# Notebook: a three-helix-side grip on a YpoC-like domain

The surface to be covered belongs to a YpoC-like domain-containing protein from Bacillaceae. One part is a helix running from Leu26 to His33, with the loop residues Pro23, Ala24 and Phe25 just before it. A second helix offers Gln77, Gln78, Thr81, Val84, Glu85 and Leu88. Between them lies a loop with Val99, Thr100, Phe101, Lys102 and Leu105, and Leu125 and Leu128 add a greasy edge. The surface is therefore mostly nonpolar, with a few charges and exposed backbone groups around it.

The binder is a 91-residue minibinder. Its helix 3, a short loop at residues 71 and 72, and its helix 4 face the target. Each design below edits the incumbent, meaning the best design so far. All structures and binding effects described here are computed predictions, not laboratory measurements.

Target sequence: MYGPFPAVKQFPSIAPDSFELMPAFLHEANYYHNKVVYQPWNKANFSECVKLVFDKWRQLKQEIQLFVKERDSNRLQQGLTIGVEYFLECLYWVNEKPVTFKNGLVDPSLEVKPFNLEDRLQFILKRLNGYHSFKQLDELYKELEKQFAIKLVRLKRSN

Starting binder sequence: MEEKFEKDLKKLEELLKKIAPENKKIKELLEKLKENFEKLKKTKDPKERYKIKDRMLRIQFKLYQQVNKYGSAEAIEAKAVLMRMGQEIPK

Predicted starting complex, target first:
Amino acid sequence: MYGPFPAVKQFPSIAPDSFELMPAFLHEANYYHNKVVYQPWNKANFSECVKLVFDKWRQLKQEIQLFVKERDSNRLQQGLTIGVEYFLECLYWVNEKPVTFKNGLVDPSLEVKPFNLEDRLQFILKRLNGYHSFKQLDELYKELEKQFAIKLVRLKRSN
Amino acid sequence: MEEKFEKDLKKLEELLKKIAPENKKIKELLEKLKENFEKLKKTKDPKERYKIKDRMLRIQFKLYQQVNKYGSAEAIEAKAVLMRMGQEIPK
């Protein structure tokens, strides 16, 4: 499969039997460099791709809960980092946009987003090895998934 | 374009020092990226420029893979900078 980057053979690991994923933002990287690629965020794809990322978060969350229980601060930090990255993918793809960091992590133009997202995300980023950051991130996911569902209902009514 | 890439390269270096100051592989990859950027600035032949750009993109992706082993706000930002830099390579 072609792209501006070589094929990725190594993935980050949270635990030996956990979550196997492509590096975050790989679709965007290929898109920005080679415009003839699969686009998870477009109108045809975003609904299913967002659902897939929410499923990946639910799987990752189970591992993070174990790291909290075991007091494994390093794995908790790695897990929450990946969790934030997938949240950013969900966030942008719900808005039918590729992830772009031209205007910071949260682009001001995003219409669909959790309440007070910027401040809440900053709280999480300051404590990527904290239980409270995990709980706050999970709330952001739940709120975004609710907004996603509302968007899908609205799209059906407009048709 | 050269100004944006050069600014982000400095930002990347600052972030990488915070993320993994003793990681020799990251340091090596960053130095190779700087070398290829300097070579690109001096190269006019389109075929050679393409080869240099391809090497720079491969180095940037290898840096991305290395950063991906770390968890921190700085690591997330470094990945964002690396993704942005892929668009900023001078034509």
């Amino acid at each position: 499969m072609y792209g501006p980057f070589p094929a990725v053979k190594q993935f980050p690991s949270i635990a030996p039997d956990s979550f196997e994923l492509m590096p975050a933002f790989l679709h965007e990287a290929n898109y920005y460099h080679n415009k003839v690629v699969y686009q998870p965020w477009n109108k045809a794809n975003f609904s299913e791709c967002v659902k897939l990322v929410f499923d990946k978060w639910r799987q990752l969350k189970q591992e993070i809960q174990l790291f909290v229980k075991e007091r494994d601060s390093n794995r908790l930090q790695q897990g929450l980092t990946i969790g934030v990255e997938y949240f950013l993918e969900c966030l942008y793809w719900v808005n039918e946009k590729p992830v772009t960091f031209k205007n910071g992590l949260v682009d001001p133009s995003l219409e669909v987003k959790p309440f007070n997202l910027e401040d809440r995300l900053q709280f999480i980023l300051k404590r990527l090895n904290g239980y409270h950051s995990f709980k706050q991130l999970d709330e952001l996911y739940k709120e975004l998934e609710k907004q996603f569902a509302i968007k899908l209902v609205r799209l059906k009514r407009s048709n | 374009m050269e100004e944006k890439f050069e600014k982000d390269l400095k930002k990347l270096e600052e972030l990488l020092k915070k993320i993994a100051p003793e990681n020799k592989k990251i340091k090596e990859l960053l130095e190779k990226l700087k070398e290829n950027f300097e070579k690109l600035k001096k190269t006019k032949d389109p075929k050679e420029r393409y080869k240099i750009k391809d090497r720079m993109l491969r180095i940037q992706f290898k840096l991305y893979q290395q950063v991906n082993k770390y968890g921190s706000a700085e690591a997330i930002e470094a990945k964002a900078v690396l993704m942005r830099m892929g668009q900023e390579i001078p034509k």

## 1. Tyr64Ile/Arg84Gln

The first design edits two binder positions. Tyr64, on helix 3, hydrogen-bonds to the backbone of the target's Ala24. Arg84, on helix 4, makes only light contact with the target's Phe101. Isoleucine removes a polar group and a ring; glutamine removes a positive charge.

Predicted affinity is essentially unchanged, and the starting design remains the incumbent. The binder shifts in its pose. Ile64 only grazes Pro23, while Gln84 hydrogen-bonds to Thr100 and lies against Lys102. The loss at one position may offset the gain at the other, though the pair cannot be separated.

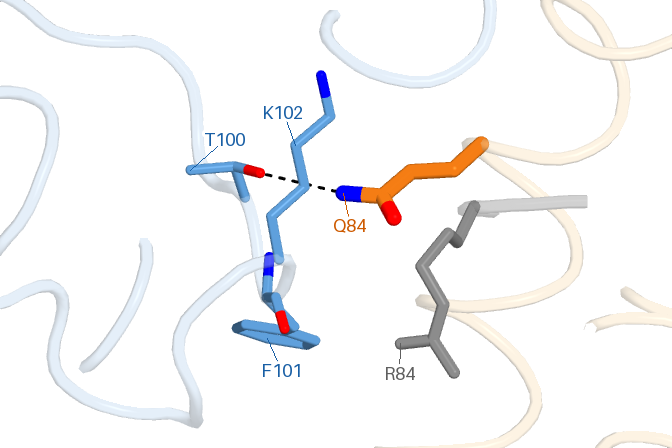
Close-up of the binder edit Arg84Gln, old side chain gray and new one orange, with target residues Thr100, Phe101 and Lys102 in blue. Here and below, any dashes link polar atoms that lie close in one sampled model; the discussion ignores those that don't recur across predictions.

## 2. Ala80Asn

Ala80 sits on helix 4 and rests its small methyl group on the target's Phe101. The edit puts a larger, polar asparagine there.

This design is expected to be a far weaker binder, so Ala80 stays. The model does not settle on a pose that can be trusted, and no new contacts can be read from it. A likely reason is size: the space beside Phe101 may have little room for anything larger than alanine.

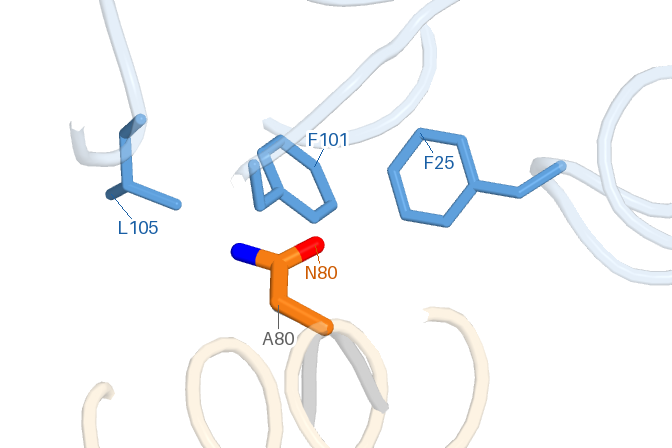
Close-up of Ala80Asn, with the variant laid onto the earlier design's pose, near target residues Phe25, Phe101 and Leu105.

## 3. Ile76Val/Lys79Glu

Both edits fall on helix 4. Ile76 packs against the target's Thr81, Val84 and Glu85. Lys79 also leans on Glu85 and forms a salt bridge with it. Valine is a slightly shorter nonpolar side chain, whereas glutamate reverses the charge at 79.

Predicted affinity is lower, and neither edit is kept. The predicted pose is too uncertain to give new contacts. The charge reversal is a plausible cause, since Glu79 would bring a negative charge towards the target's own Glu85, but the valine may contribute too.

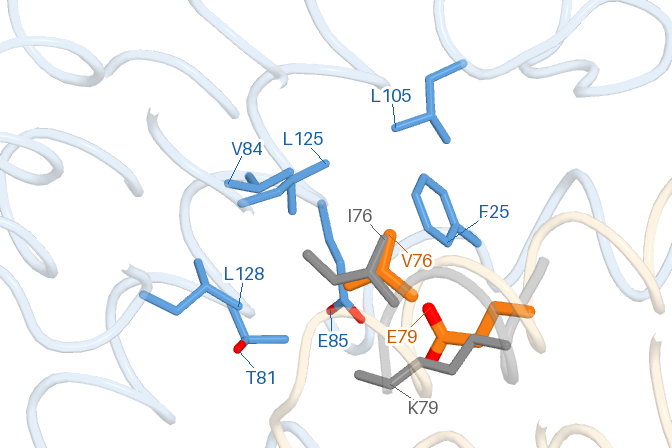
Close-up of Ile76Val and Lys79Glu, with target residues Phe25, Thr81, Val84, Glu85, Leu105, Leu125 and Leu128.

## 4. Met83Leu

Met83, on helix 4, packs against the target's Phe25, Glu28, Val99 and Phe101. The edit exchanges one nonpolar side chain for another, flexible methionine for branched leucine.

This design is expected to be a stronger binder. It becomes the incumbent, and Leu83 is carried forward. Leu83 keeps all the earlier contacts and adds Ala29 and Tyr32. Nearby, the binder's Gln87 now hydrogen-bonds to the backbone of Thr100 and packs on Lys102. The broader nonpolar contact probably helps.

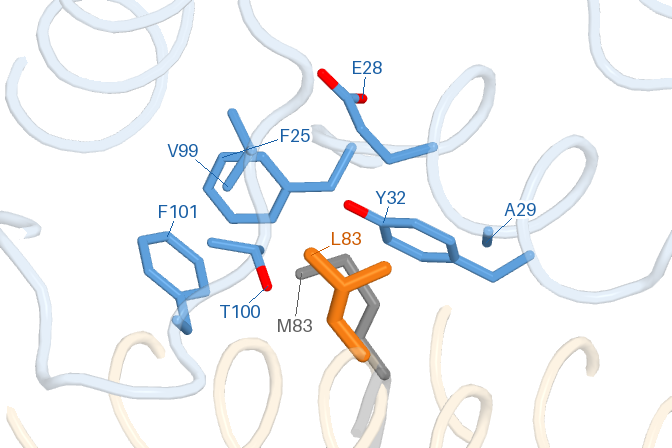
Close-up of Met83Leu, with target residues Phe25, Glu28, Ala29, Tyr32, Val99, Thr100 and Phe101.

## 5. Ala73Gln

Ala73 lies near the start of helix 4, against the target's Leu125. Glutamine is longer and polar, so it could reach further but brings an amide to a greasy neighbor.

Predicted affinity is lower, and the incumbent keeps Ala73. Gln73 still packs on Leu125. Elsewhere, Gln87 loses its hydrogen bond to the backbone of Thr100, which may account for part of the drop.

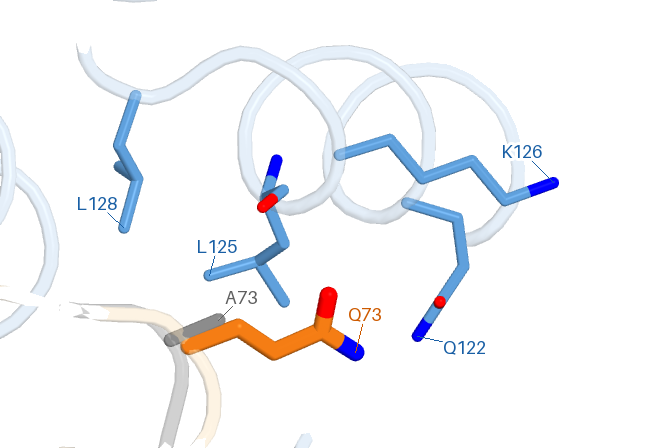
Close-up of Ala73Gln, with target residues Gln122, Leu125, Lys126 and Leu128.

## 6. Ala73Val

The same position is edited again, this time to valine. Ala73 still rests on Leu125 in the incumbent, and valine would offer that leucine a somewhat larger nonpolar surface.

This design, too, is expected to be a weaker binder, and Ala73 stays. Val73 touches the same Leu125, so the contacts do not explain the result.

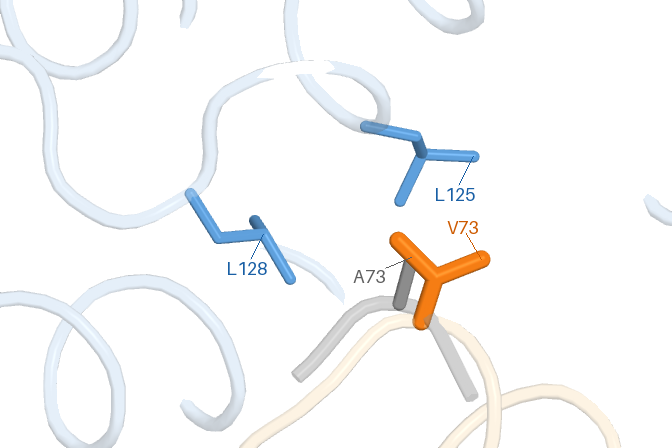
Close-up of Ala73Val, with target residues Leu125 and Leu128.

## 7. Ile76Thr/Ala80Val

Two helix 4 positions change together. Ile76 packs on Thr81, Val84 and Glu85 of the target, and Ala80 on Phe101. Threonine is close to valine in size but carries a hydroxyl group; valine at 80 is nonpolar but bulkier than alanine.

Predicted affinity is much lower, and both edits are dropped. No reliable pose emerges. Extra bulk beside Phe101 may again be to blame, although the more polar side chain at 76 could share in the loss.

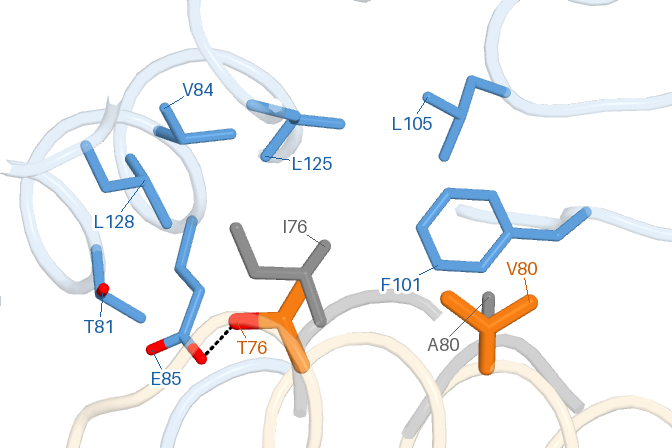
Close-up of Ile76Thr and Ala80Val, with target residues Thr81, Val84, Glu85, Phe101, Leu105, Leu125 and Leu128.

## 8. Ser72Tyr/Leu83Ala

Ser72 is in the loop before helix 4, where its backbone hydrogen-bonds to the target's Thr81. Leu83 packs on Phe25, Glu28, Ala29, Tyr32, Val99 and Phe101. One edit adds a large aromatic side chain in the loop; the other cuts leucine back to a methyl group.

This design is expected to be a far weaker binder, and the incumbent stands. The model gives no dependable pose. Losing most of the nonpolar side chain at 83 is a likely contributor, but the tyrosine cannot be cleared.

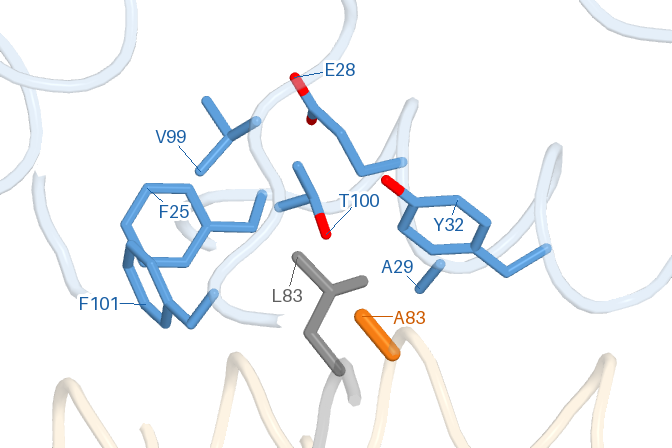
Close-up of Leu83Ala, with target residues Phe25, Glu28, Ala29, Tyr32, Val99, Thr100 and Phe101.

## 9. Asn68Val/Gln87Ser

Asn68, towards the end of helix 3, hydrogen-bonds to the backbone of the target's Leu21 and packs on Pro23. Gln87, on helix 4, packs on Tyr32 and Lys102 and hydrogen-bonds to Thr100, including its backbone. Valine cannot make a side-chain hydrogen bond, and serine is much shorter than glutamine.

Predicted affinity is lower, and neither edit is carried forward. The pose shifts. Val68 keeps only Pro23, and Ser87 has no lasting contact with the target. The shorter side chain at 87 probably falls out of reach, but the two effects remain entangled.

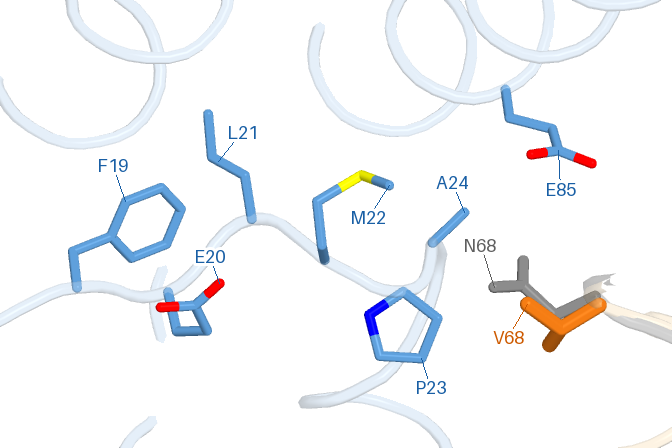
Close-up of Asn68Val, with target residues Phe19, Glu20, Leu21, Met22, Pro23, Ala24 and Glu85.

## 10. Ile76Leu/Arg84Lys

Ile76 still packs on Thr81, Val84 and Glu85. Arg84 now hydrogen-bonds to the backbone of the target's Phe101 and packs on Lys102. Leucine rearranges the same nonpolar bulk, and lysine preserves the positive charge at 84.

This design is expected to be a weaker binder, so Ile76 and Arg84 remain. The pose shifts again: Leu76 meets Phe25 and Glu85, while Lys84 packs on Phe101 without the hydrogen bond. Ala73 leaves Leu125, and Gln87 loses the Thr100 backbone. These lost contacts may explain the drop, but not which edit causes it.

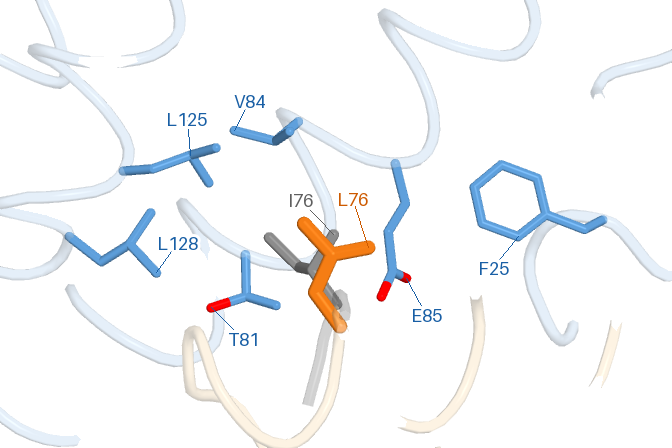
Close-up of Ile76Leu, with target residues Phe25, Thr81, Val84, Glu85, Leu125 and Leu128.

## 11. Lys69Leu/Ser72Asn/Ala80Val/Leu83Trp

Four edits arrive together. Lys69 only brushes the target's Phe19 and Gln78. Ser72 holds Thr81 through its backbone, Ala80 rests on Phe101, and Leu83 fills the patch formed by Phe25, Glu28, Ala29, Tyr32, Val99 and Phe101. Tryptophan at 83 is much larger than leucine.

Predicted affinity is much lower, and all four edits are discarded. No trustworthy pose is available. Added bulk at 80 and 83 is a reasonable suspect, though no single edit can be blamed.

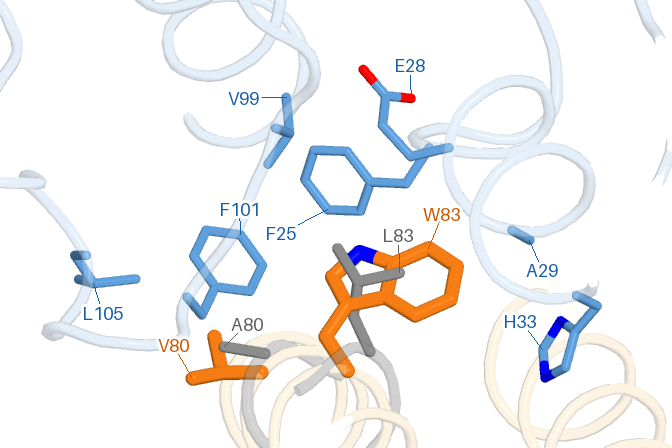
Close-up of Leu83Trp and Ala80Val, with target residues Phe25, Glu28, Ala29, His33, Val99, Phe101 and Leu105.

## 12. Leu57Lys/Gly71Ala

Leu57, at the near end of helix 3, packs on the target's His33. Gly71, in the loop, hydrogen-bonds to Gln77 through its backbone. The edits place a long charged side chain at 57 and a single methyl group at 71.

This design is expected to be a stronger binder and becomes the incumbent, with Lys57 and Ala71 carried forward. Lys57 still packs on His33. Ala71 keeps its backbone bond and also touches Gln78 and Thr81. Tyr64 gains Phe11, while Asn68 loses Pro23. The added methyl contact may help, but the share due to Lys57 is unknown.

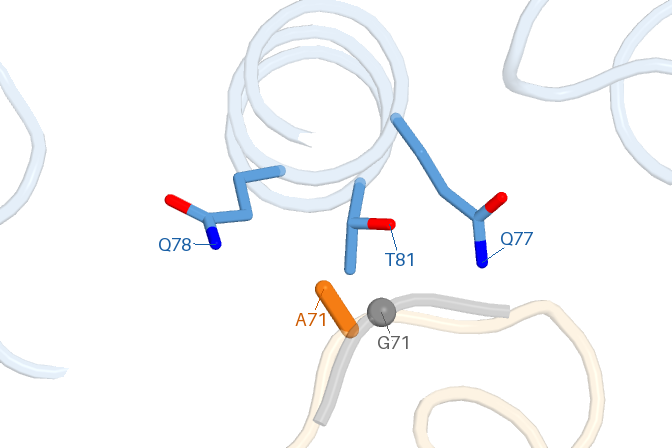
Close-up of Gly71Ala, with target residues Gln77, Gln78 and Thr81.

## 13. Asn68Ser

In the new incumbent, Asn68 makes only faint contact with the target's Val8, Phe11 and Pro23. Serine is smaller but still polar.

Predicted affinity is about level with the incumbent's, and Asn68 is retained. Ser68 grazes Val8 alone. With so little contact to lose, a small effect is unsurprising.

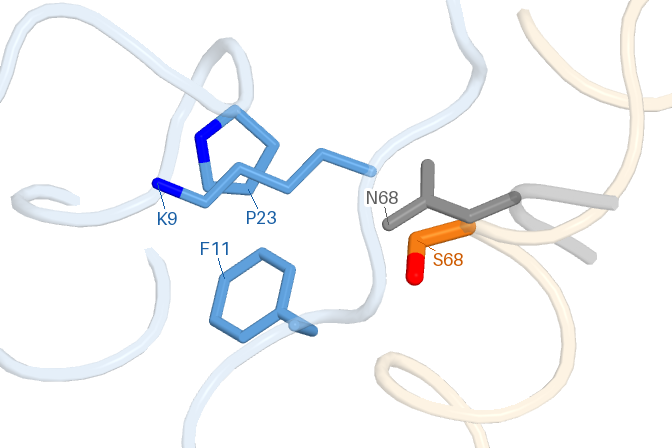
Close-up of Asn68Ser, with target residues Lys9, Phe11 and Pro23.

## 14. Tyr64Phe/Ser72Gly

Tyr64 now packs on the target's Phe11 and Phe25. Ser72 lightly touches Gln77, Thr81 and Leu128. Phenylalanine keeps the ring but drops the hydroxyl; glycine removes the side chain at 72 altogether.

Predicted affinity is higher, and both edits enter the new incumbent. Phe64 adds Ala29 to its contacts, and Gly72 forms a backbone hydrogen bond with Thr81. Lys57 gains a hydrogen bond to Asn34 and packs on it, while Ala71 gives up its bond to Gln77. A purely nonpolar ring probably suits Phe25 and Ala29, but the gain belongs to the pair.

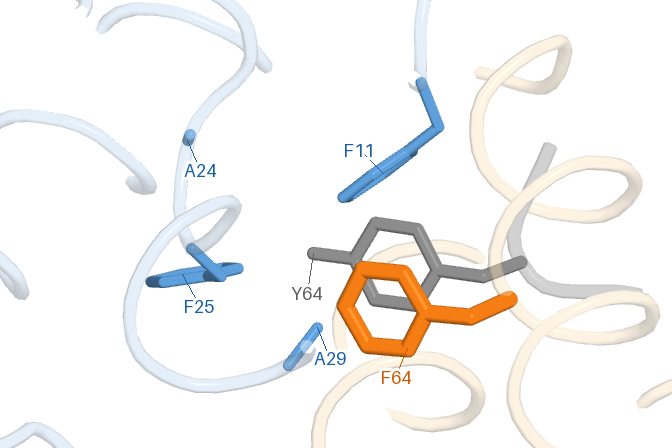
Close-up of Tyr64Phe, with target residues Phe11, Ala24, Phe25 and Ala29.

## 15. Lys57His/Ala73Lys/Ala75Lys/Ile76Leu

Lys57 hydrogen-bonds to and packs on the target's Asn34. Ala73 rests on Leu125, Ala75 has no steady contact, and Ile76 packs on Thr81, Val84 and Glu85. The edits bring a histidine to helix 3, and two lysines and a leucine to helix 4.

This design is expected to be a stronger binder, and all four edits are carried forward. In a shifted pose, His57 packs on His33 and hydrogen-bonds to it and to the backbone of Tyr32. Lys75 forms a salt bridge with Glu85, Leu76 reaches Phe25, Leu88 and Leu105, and Lys73 makes only light contact. Lys79 also gains the backbone of Ala24. The opposite charges of Lys75 and Glu85 plausibly help, but the edits are not tested separately.

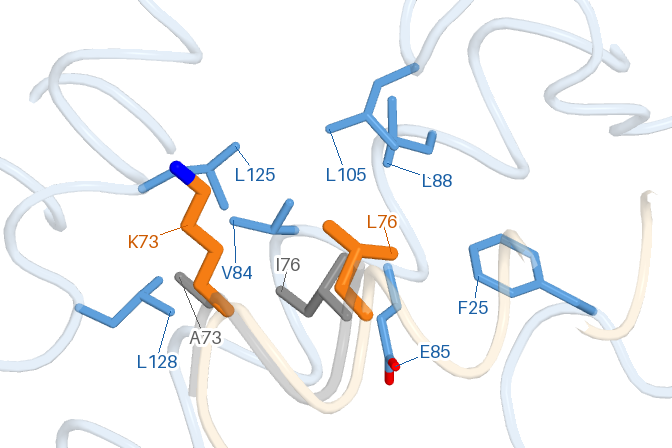
Close-up of Ile76Leu and Ala73Lys, with target residues Phe25, Val84, Glu85, Leu88, Leu105, Leu125 and Leu128.

## The final design

The overall best is the design just described. It is expected to be a far stronger binder than the starting design, from which it differs by Leu57His, Tyr64Phe, Gly71Ala, Ser72Gly, Ala73Lys, Ala75Lys, Ile76Leu and Met83Leu.

Final binder sequence: MEEKFEKDLKKLEELLKKIAPENKKIKELLEKLKENFEKLKKTKDPKERYKIKDRMHRIQFKLFQQVNKYAGKEKLEAKAVLLRMGQEIPK

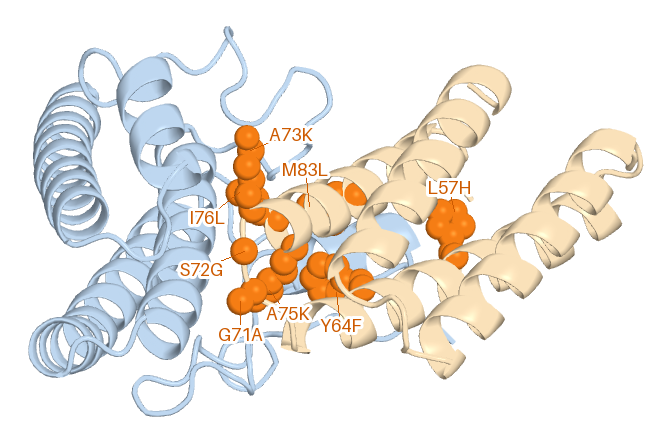
The whole final complex, target pale blue and binder pale orange, with the side chains that differ from the start shown as orange spheres.

## What this target wants from a binder

The predictions favor a nonpolar core that meets Phe25, Ala29, Tyr32 and Phe101. Binder position 83 has the clearest evidence: leucine is favored over methionine in a single edit, while alanine and tryptophan appear only in much weaker combinations. Position 64 seems to suit phenylalanine, though that gain is shared with Ser72Gly. Phe61, which packs along the target's Leu26 to Asn34 stretch, is never edited, so its importance is inferred from contacts alone.

Position 80 should stay small. Asparagine alone is predicted to be far worse, and both designs with valine there fare just as badly. In the loop, alanine at 71 and glycine at 72 are present in the favored designs, while larger residues at 72 appear only in poor ones.

Around the core, the target's Glu85 calls for positive charge. Lys79 and Lys75 both pair with it in the final model, and glutamate at 79 is best avoided. Gln87 and Arg84 are worth keeping for their contacts around Thr100, Phe101 and Lys102, although the evidence comes from paired edits. His57 offers polar contacts at Tyr32 and His33.

Two positions call for caution. Leu76 appears in one weaker and one stronger design, so its value may depend on its neighbors. At 73, glutamine and valine are each predicted to weaken binding, while lysine appears only within a favorable group.